Prolyl-tRNA synthetase associated domain-containing protein, from Geminicoccaceae bacterium (possibly one domain of it)
Target sequence: MRTRSDLMAFLADMNMDVTVTDHPPVFTVDEAQLHTAHLPGGHVKNLFLVDKTGEYWLVTCLDGQPLKVNALARFLGAPRFSFAKEEPLFELLGVRPGSVTPLALINDVACRVRPVIDEKLLRHERVNVHPLENTATVTLSSGDLLRFMRSFGHEPLIVDLDRSLDA
Starting binder, a nanobody: QVQLVESGGGLVQAGDSLRLSCAASGLTFSTYTMGWFRQAPGREREFVASISRTGRTTYGTDSVKGRFAISRDNAKNTMYLQMNSLKPEDTAVYYCAAKYDLDYQDEWLYWGQGTQVTVSS

Modelled complex:
């Protein structure tokens, strides 16, 4: 599995303008805000989900986005979701609970994870995501986030997650 | 493989106390929210109490609050439920459960096999 150091080397090789902020481990939005609220751009949460057919999904959205997980499954055309357990999280994405990030797609070389991005996140020029560790935050452009995901063969499904609430 | 193993159940009289334990293995215990649920025969499983990674507690009903106390010992990978002033309506199988300690995640991912608590009048 790729490490934070491997990821940072890849981002530099892609000529991405990134800023890294180190902080104590954060697990919740409230904890993250204590250390990262001053950073410009969108702040995110990530849901690593599995559907009833065994397909894995990574949903990335702004930390304030309301979600109804069962309605989200219907909206995406998937059977019912559950949160993926720690073993598949590590096997597929190489991260621990609290460190889930779209940058973990660097470890999904077989494209087994289906990424979903809320379009509202992409309206921010900058976004803040973990670099495979919940002890740091990387600030990068939303365009570079998309470029990163596509460089590993992932075409994210870009949706308006507000519409999922009515599904 | 993750295992949650409850112990400390039994038959007691109304007014007695019991302390349940949940020993956890195969997970990074200190990073989870831990919880107790109970299920009486013919009824749906109900939430009793939970304790966050940092020790913040939540209780399911007013009848449980004040009588039951949830705690955890991260060094021993063990969660506890102290049950005082037990009533016959507390009779149930008590289950240990674990979920990610995340604001937006309500799903309990791991469950124990349960321990029987029987309170006679």
């Amino acid at each position: 599995m790729r490490t934070r150091s491997d990821l940072m080397a890849f981002l530099a090789d892609m000529n991405m303008d990134v800023t890294v902020t180190d902080h104590p481990p954060v697990f919740t939005v409230d904890e993250a805000q204590l250390h990262t609220a001053h950073l410009p751009g969108g702040h995110v949460k990530n849901l690593f989900l599995v559907d009833k057919t065994g397909e894995y999904w990574l949903v990335t959205c702004l930390d304030g986005q309301p979600l109804k997980v069962n309605a989200l499954a219907r909206f995406l055309g998937a059977p019912r979701f559950s949160f993926a357990k720690e073993e598949p999280l590590f096997e597929l994405l190489g991260v621990r609970p609290g460190s889930v990030t779209p940058l973990a797609l660097i470890n999904d070389v077989a494209c087994r994870v289906r990424p979903v991005i809320d379009e509202k996140l992409l309206r921010h020029e900058r976004v803040n995501v973990h670099p495979l560790e919940n002890t740091a935050t990387v600030t990068l452009s939303s365009g570079d986030l998309l470029r990163f995901m596509r460089s590993f063969g992932h075409e994210p499904l870009i949706v308006d997650l507000d519409r999922s609430l009515d599904a | 493989q993750v295992q949650l193993v409850e112990s400390g159940g039994g038959l007691v009289q109304a007014g007695d106390s019991l302390r349940l334990s949940c020993a956890a293995s195969g997970l990074t215990f200190s990073t989870y929210t831990m919880g107790w649920f109970r299920q009486a025969p013919g009824r749906e499983r109900e939430f009793v109490a939970s304790i966050s990674r940092t020790g913040r507690t939540t209780y399911g009903t007013d009848s449980v609050k004040g009588r039951f106390a949830i705690s955890r010992d991260n060094a021993k990978n063990t969660m506890y439920l102290q049950m005082n002033s037990l009533k016959p309506e507390d009779t149930a199988v008590y289950y240990c459960a674990a979920k990610y300690d995340l604001d937006y995640q309500d799903e309990w991912l791991y469950w124990g096999q349960g321990t029987q608590v029987t309170v006679s009048s």
The structures and the binding effects described here all came from computation; none of them was measured.

Trial 1 made the mutation Thr31→Val in CDR1 of the starting binder, counting residues sequentially along each chain. The change was predicted to render the binder more potent at binding the target than the parent was, and Val31 was carried forward. Thr31 had rested against the target's Phe27. Val31 kept that contact and also reached the target's Pro97. Elsewhere, the binder's Tyr104 gained packing on Phe83 of the target, while Asp103 lost a side-chain hydrogen bond to the backbone of the target's Val29. A likely reason for the gain is that valine, with no hydroxyl, is better suited than threonine to a surface made of a phenylalanine and a proline.

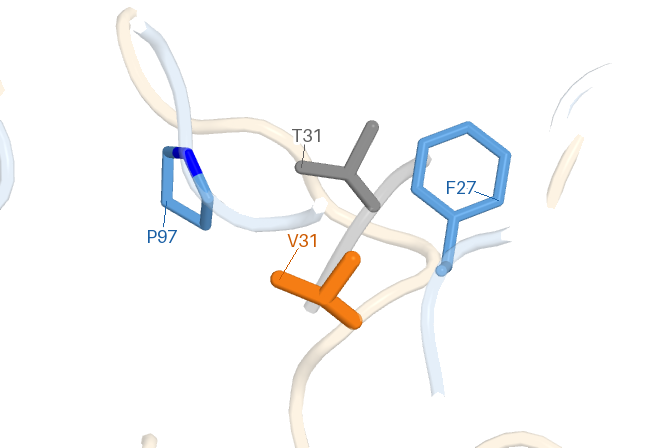
Close-up of Thr31→Val, with the old side chain in gray, the new one in orange and the target's Phe27 and Pro97 in blue. In every panel, a dashed line is a polar contact in that particular model; the text follows the consensus of the predictions, so the two can differ.

Trial 2 introduced Ser30→Arg, next door in CDR1. Predicted binding to the target rose with this mutation, and the new version became the parent. Ser30 had made only marginal contact with the target's Phe27. Arg30 packed against that ring and formed a salt bridge with the target's Glu31. The binder's Arg53, in CDR2, had been paired with Glu31 and now paired with the target's Asp30 instead. Thr28 gained contact with Pro97, and Tyr104 exchanged its packing on Lys45 for packing on Leu67. The improvement probably reflects charge: this patch of the target carries two neighbouring acids, and a second arginine on the binder let each acid have a partner.

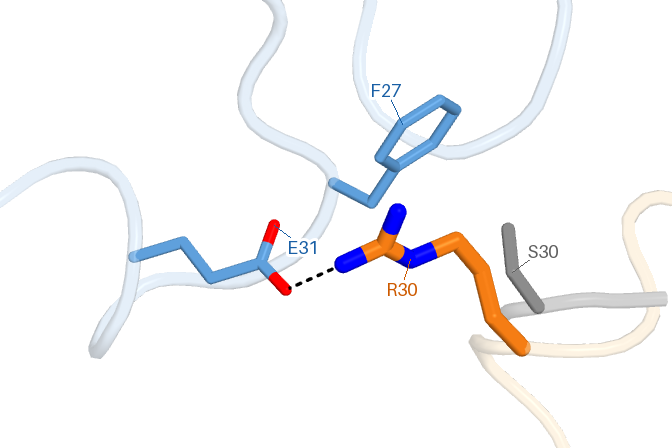
Close-up of Ser30→Arg, with the target's Phe27 and Glu31 drawn.

Trial 3 tested Tyr104→Ser in CDR3. Within the binding region, this mutation was predicted to disfavor binding to the target, and the parent stayed as it was. Tyr104 had packed on four target residues, Leu47, Leu67, Val69 and Phe83. Ser104 kept only the contact with Leu67. The binder's Val2, in the framework, also lost its packing on the target's Glu87. The simplest inference is one of size: serine is too small to cover the greasy patch that the tyrosine ring had covered.

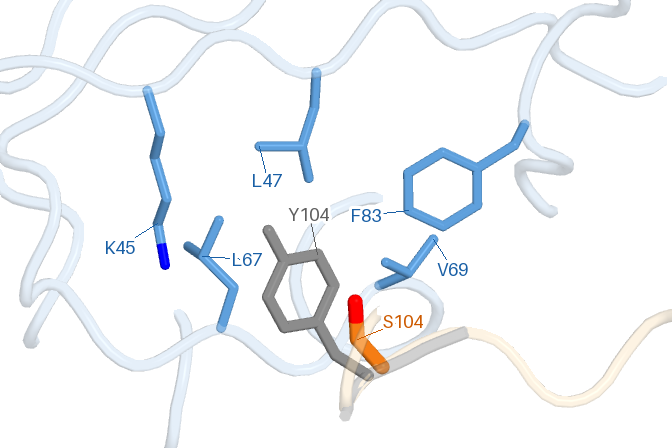
Close-up of Tyr104→Ser, with the target's Lys45, Leu47, Leu67, Val69 and Phe83 drawn.

Trial 4 replaced the neighbouring CDR3 residue, with the mutation Gln105→Ser. It was expected to make the binder more potent against the target than the parent, and Ser105 was kept. The contacts say little about why. Gln105 had packed on the target's Phe83, and Ser105 did the same, with no other listed contact gained or lost. Serine is smaller and may simply have been easier to accommodate beside the phenylalanine, but that is a guess rather than something the model showed.

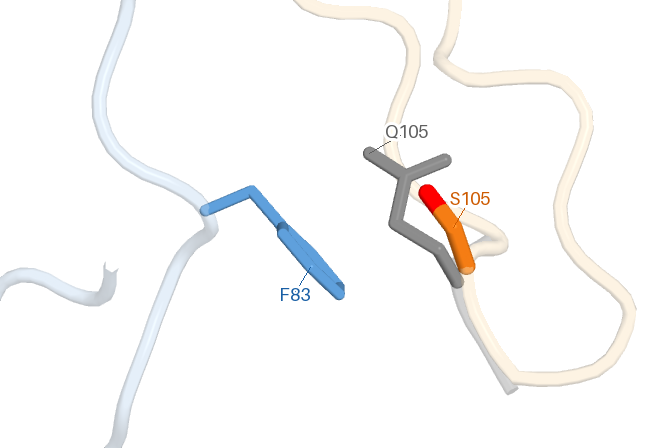
Close-up of Gln105→Ser, with the target's Phe83 drawn.

Trial 5 made the mutation Tyr32→Arg in CDR1. Predicted binding dropped sharply, and the mutation was not carried forward. In the parent, Tyr32 had both hydrogen-bonded to the target's Glu86 and packed against it. With Arg32 the model could not settle on a reliable placement of the binder, so there were no new contacts to compare. An arginine might have been expected to suit an acidic partner, yet opposite charge alone was evidently not enough here. The loss of the aromatic ring probably mattered, though without a trustworthy structure this remains uncertain.

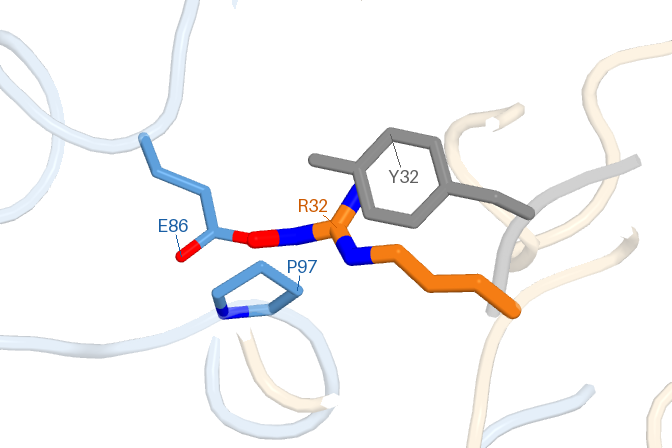
Close-up of Tyr32→Arg, with the target's Glu86 and Pro97 drawn.

Trial 6 returned to CDR3 with Tyr104→Trp. The mutation was predicted to disfavor binding strongly, and the parent was retained. Tyr104 had packed on the target's Lys45, Leu47, Leu67, Val69 and Phe83. Trp104 kept only Leu47 and Phe83. A larger aromatic side chain therefore touched fewer residues than the tyrosine it replaced, which suggests that its extra bulk did not fit this site. Taken with the serine result, the prediction pointed to a position that needs a ring, but not just any ring.

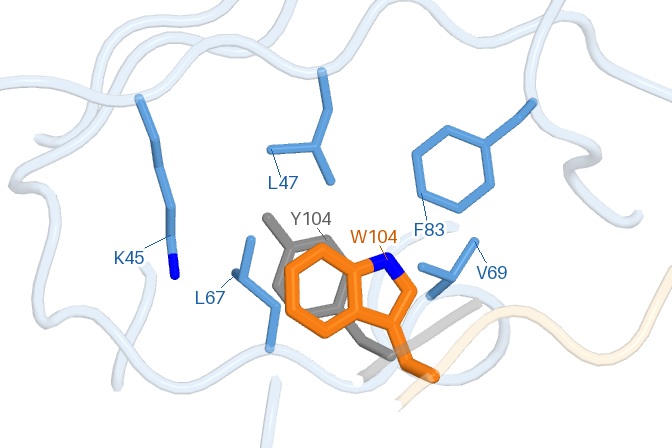
Close-up of Tyr104→Trp, with the target's Lys45, Leu47, Leu67, Val69 and Phe83 drawn.

Trial 7 tried Leu109→Thr, near the end of CDR3. This was modelled as leaving the binder far less potent at binding the target than the parent, so Leu109 stayed. In the parent, the backbone of Leu109 had hydrogen-bonded to the target's Lys85. With Thr109 no dependable binding arrangement emerged. Because the known bond came from the backbone, which both residues have, it does not by itself explain the drop. Threonine is smaller and more polar than leucine, and the loss of greasy bulk may have been what hurt.

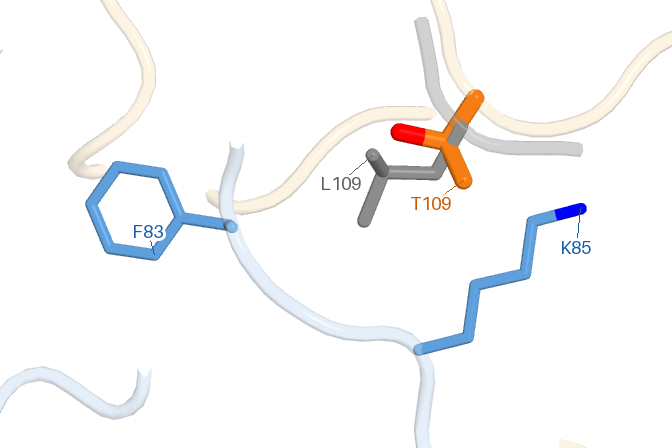
Close-up of Leu109→Thr, with the target's Phe83 and Lys85 drawn.

Trial 8 made the mutation Leu102→Asn in CDR3. Binding to the target was predicted to rise, and Asn102 entered the parent. Both residues packed on the target's Phe83, so the listed differences lay in their neighbours. The backbone of Asp103 gained a hydrogen bond to the target's Lys68. Tyr104 gained one to Lys45 and another, backbone to backbone, with Val69. In exchange, the backbone of Leu109 lost its bond to Lys85. Asparagine is more polar than leucine, and it may have favored a loop arrangement that let these neighbours bond.

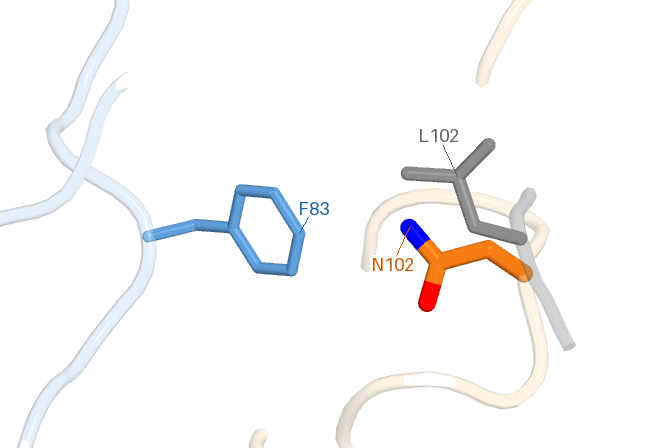
Close-up of Leu102→Asn, with the target's Phe83 drawn.

Trial 9 tested Thr28→Pro in CDR1. The mutation was predicted to disfavor binding to the target by a wide margin, and it was dropped. Thr28 had packed on the target's Phe27 and Pro97, and had hydrogen-bonded to Glu86 through both its backbone and its side chain. Pro28 kept the packing but lost both bonds. Tyr32 also lost its packing on Glu86, while the backbone of Leu109 regained its bond to Lys85. The likely reason is plain: proline has neither a side-chain hydroxyl nor a backbone N–H with which to replace what threonine offered.

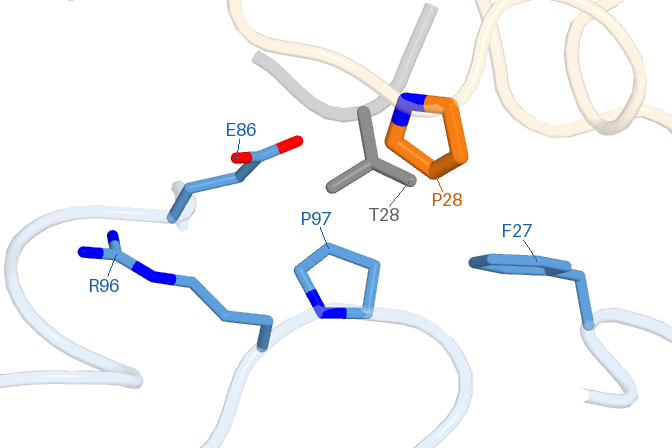
Close-up of Thr28→Pro, with the target's Phe27, Glu86, Arg96 and Pro97 drawn.

Trial 10 changed the residue just before it in CDR1, with the mutation Leu27→Gly. The binder was predicted to be about as potent as the parent, and the parent was left unchanged. Leu27 had only grazed the target's Glu86, and Gly27 did no more. Val2 picked up some packing on Glu86. With so little contact at stake, removing the whole side chain probably had little to disturb.

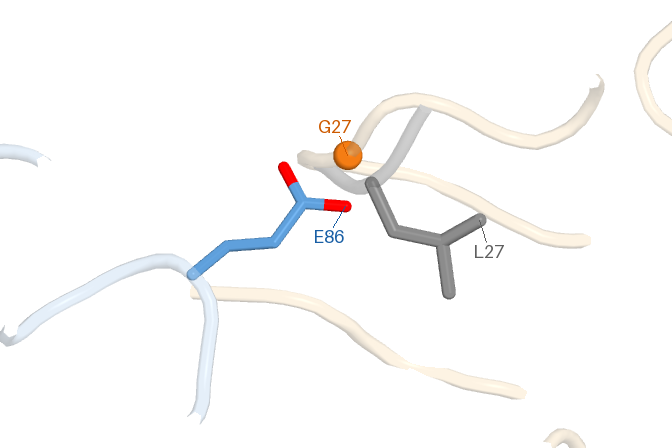
Close-up of Leu27→Gly, with the target's Glu86 drawn.

Trial 11 made the mutation Asn102→Met in CDR3. Predicted binding dropped, and Asn102 was kept. Met102 still packed on the target's Phe83, as Asn102 had. Around it, the bonds from Asp103 to Lys68 and from Tyr104 to Lys45 and Val69 all disappeared. There were gains too: Tyr100 hydrogen-bonded to the backbone of Ala84, Tyr104 packed on Val69, and the backbone of Leu109 bonded to Lys85. These did not make up the difference. As with leucine earlier, a greasy side chain here went with the loss of those neighbouring bonds, so a polar residue seems to suit the position better.

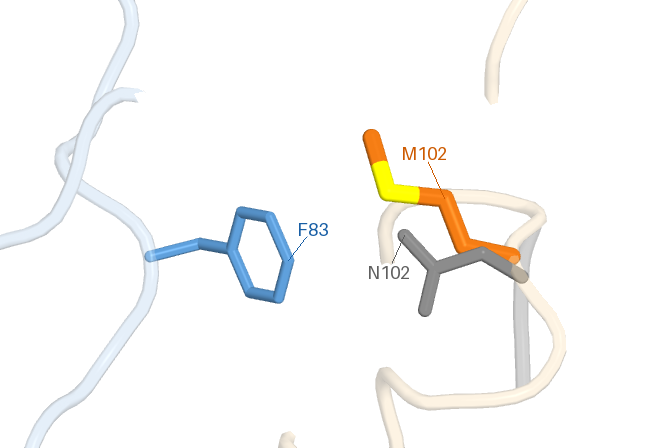
Close-up of Asn102→Met, with the target's Phe83 drawn.

Trial 12 put a small polar residue at position 27 of CDR1, with the mutation Leu27→Ser. It was predicted to have a roughly neutral influence on binding to the target, and the parent stood. Ser27 grazed Glu86 just as Leu27 had. Val2 gained packing on Glu86, and the backbone of Leu109 gained a bond to Lys85, without a clear predicted benefit. The side chain at 27 probably sits too far out of the main contact to matter much.

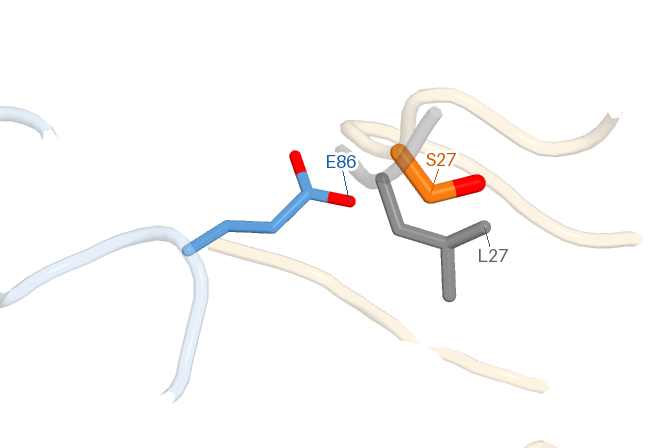
Close-up of Leu27→Ser, with the target's Glu86 drawn.

Trial 13 tested Glu107→Phe in CDR3. The mutation was predicted to render the binder far less potent than the parent, and it was rejected. Glu107 had hydrogen-bonded to the target's Ser82. With Phe107 the model gave no placement that could be trusted. Phenylalanine's side chain cannot form such a hydrogen bond, which is the likeliest part of the explanation.

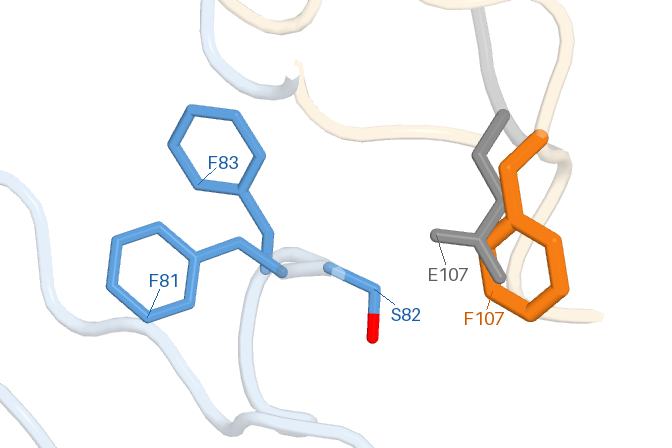
Close-up of Glu107→Phe, with the target's Phe81, Ser82 and Phe83 drawn.

Trial 14 made the mutation Asp103→Asn in CDR3. Predicted binding stayed about level, and Asp103 remained in the parent. The backbone of Asp103 had hydrogen-bonded to the target's Lys68. Asn103 lost that bond and only brushed Leu67. The contacts alone would have suggested a loss, so they do not explain the level result.

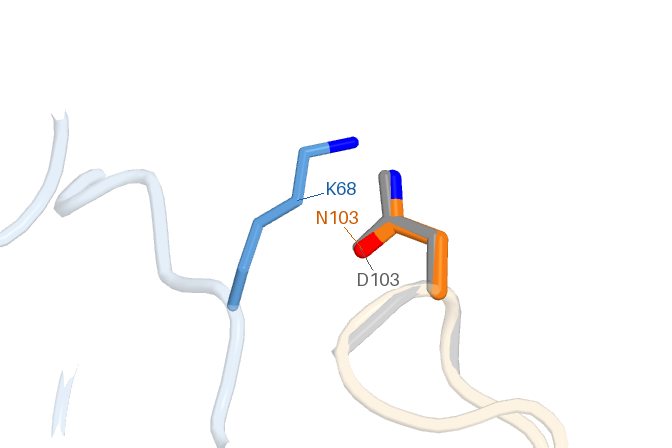
Close-up of Asp103→Asn, with the target's Lys68 drawn.

Trial 15 tried Tyr100→Phe in CDR3. It was predicted to have little influence on binding to the target either way, and Tyr100 was kept. Both side chains packed on the target's Phe83 and Pro97. The two differ only by a hydroxyl, which made no listed contact in this parent, so the ring was probably doing most of the work.

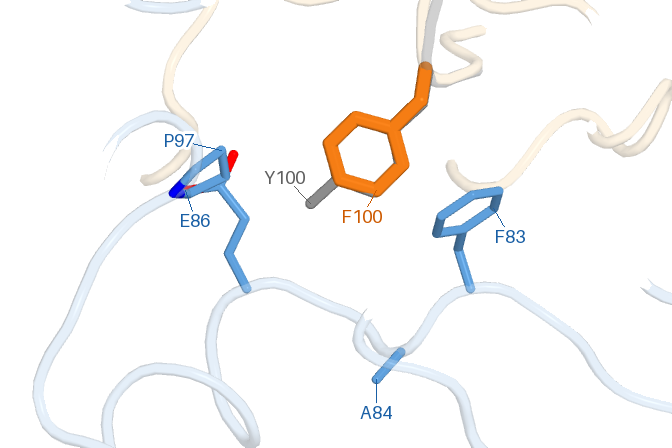
Close-up of Tyr100→Phe, with the target's Phe83, Ala84, Glu86 and Pro97 drawn.

The best design overall was the parent from trial 8, which carried Arg30, Val31, Asn102 and Ser105. It was predicted to bind far better than the starting binder.
Best design: QVQLVESGGGLVQAGDSLRLSCAASGLTFRVYTMGWFRQAPGREREFVASISRTGRTTYGTDSVKGRFAISRDNAKNTMYLQMNSLKPEDTAVYYCAAKYDNDYSDEWLYWGQGTQVTVSS

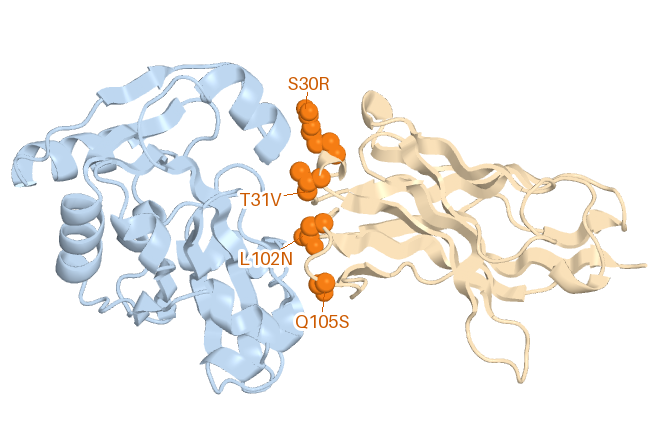
The whole final complex, with the target in pale blue, the binder in pale orange and the side chains that differ from the start as orange spheres.

For this target, the predictions favor a binder that works through CDR1 and CDR3, with support from Arg53 in CDR2. In CDR1, position 30 favors an arginine facing the acids Asp30 and Glu31, and position 31 a small greasy residue against Phe27. Position 28 wants threonine for its bonds to Glu86, and proline should be avoided. Position 32 wants tyrosine; arginine did badly there despite the nearby acid. Position 27 tolerates glycine or serine and offers little to gain.

In CDR3, Tyr104 is central: serine was too small for its greasy surroundings and tryptophan did worse still. Position 102 favors asparagine over leucine or methionine, and position 105 favors serine over glutamine, for reasons the contacts leave open. Glu107 is best kept for Ser82, and Leu109 for what is probably its greasy bulk. Position 100 needs an aromatic ring, with or without the hydroxyl, and position 103 accepts aspartate or asparagine.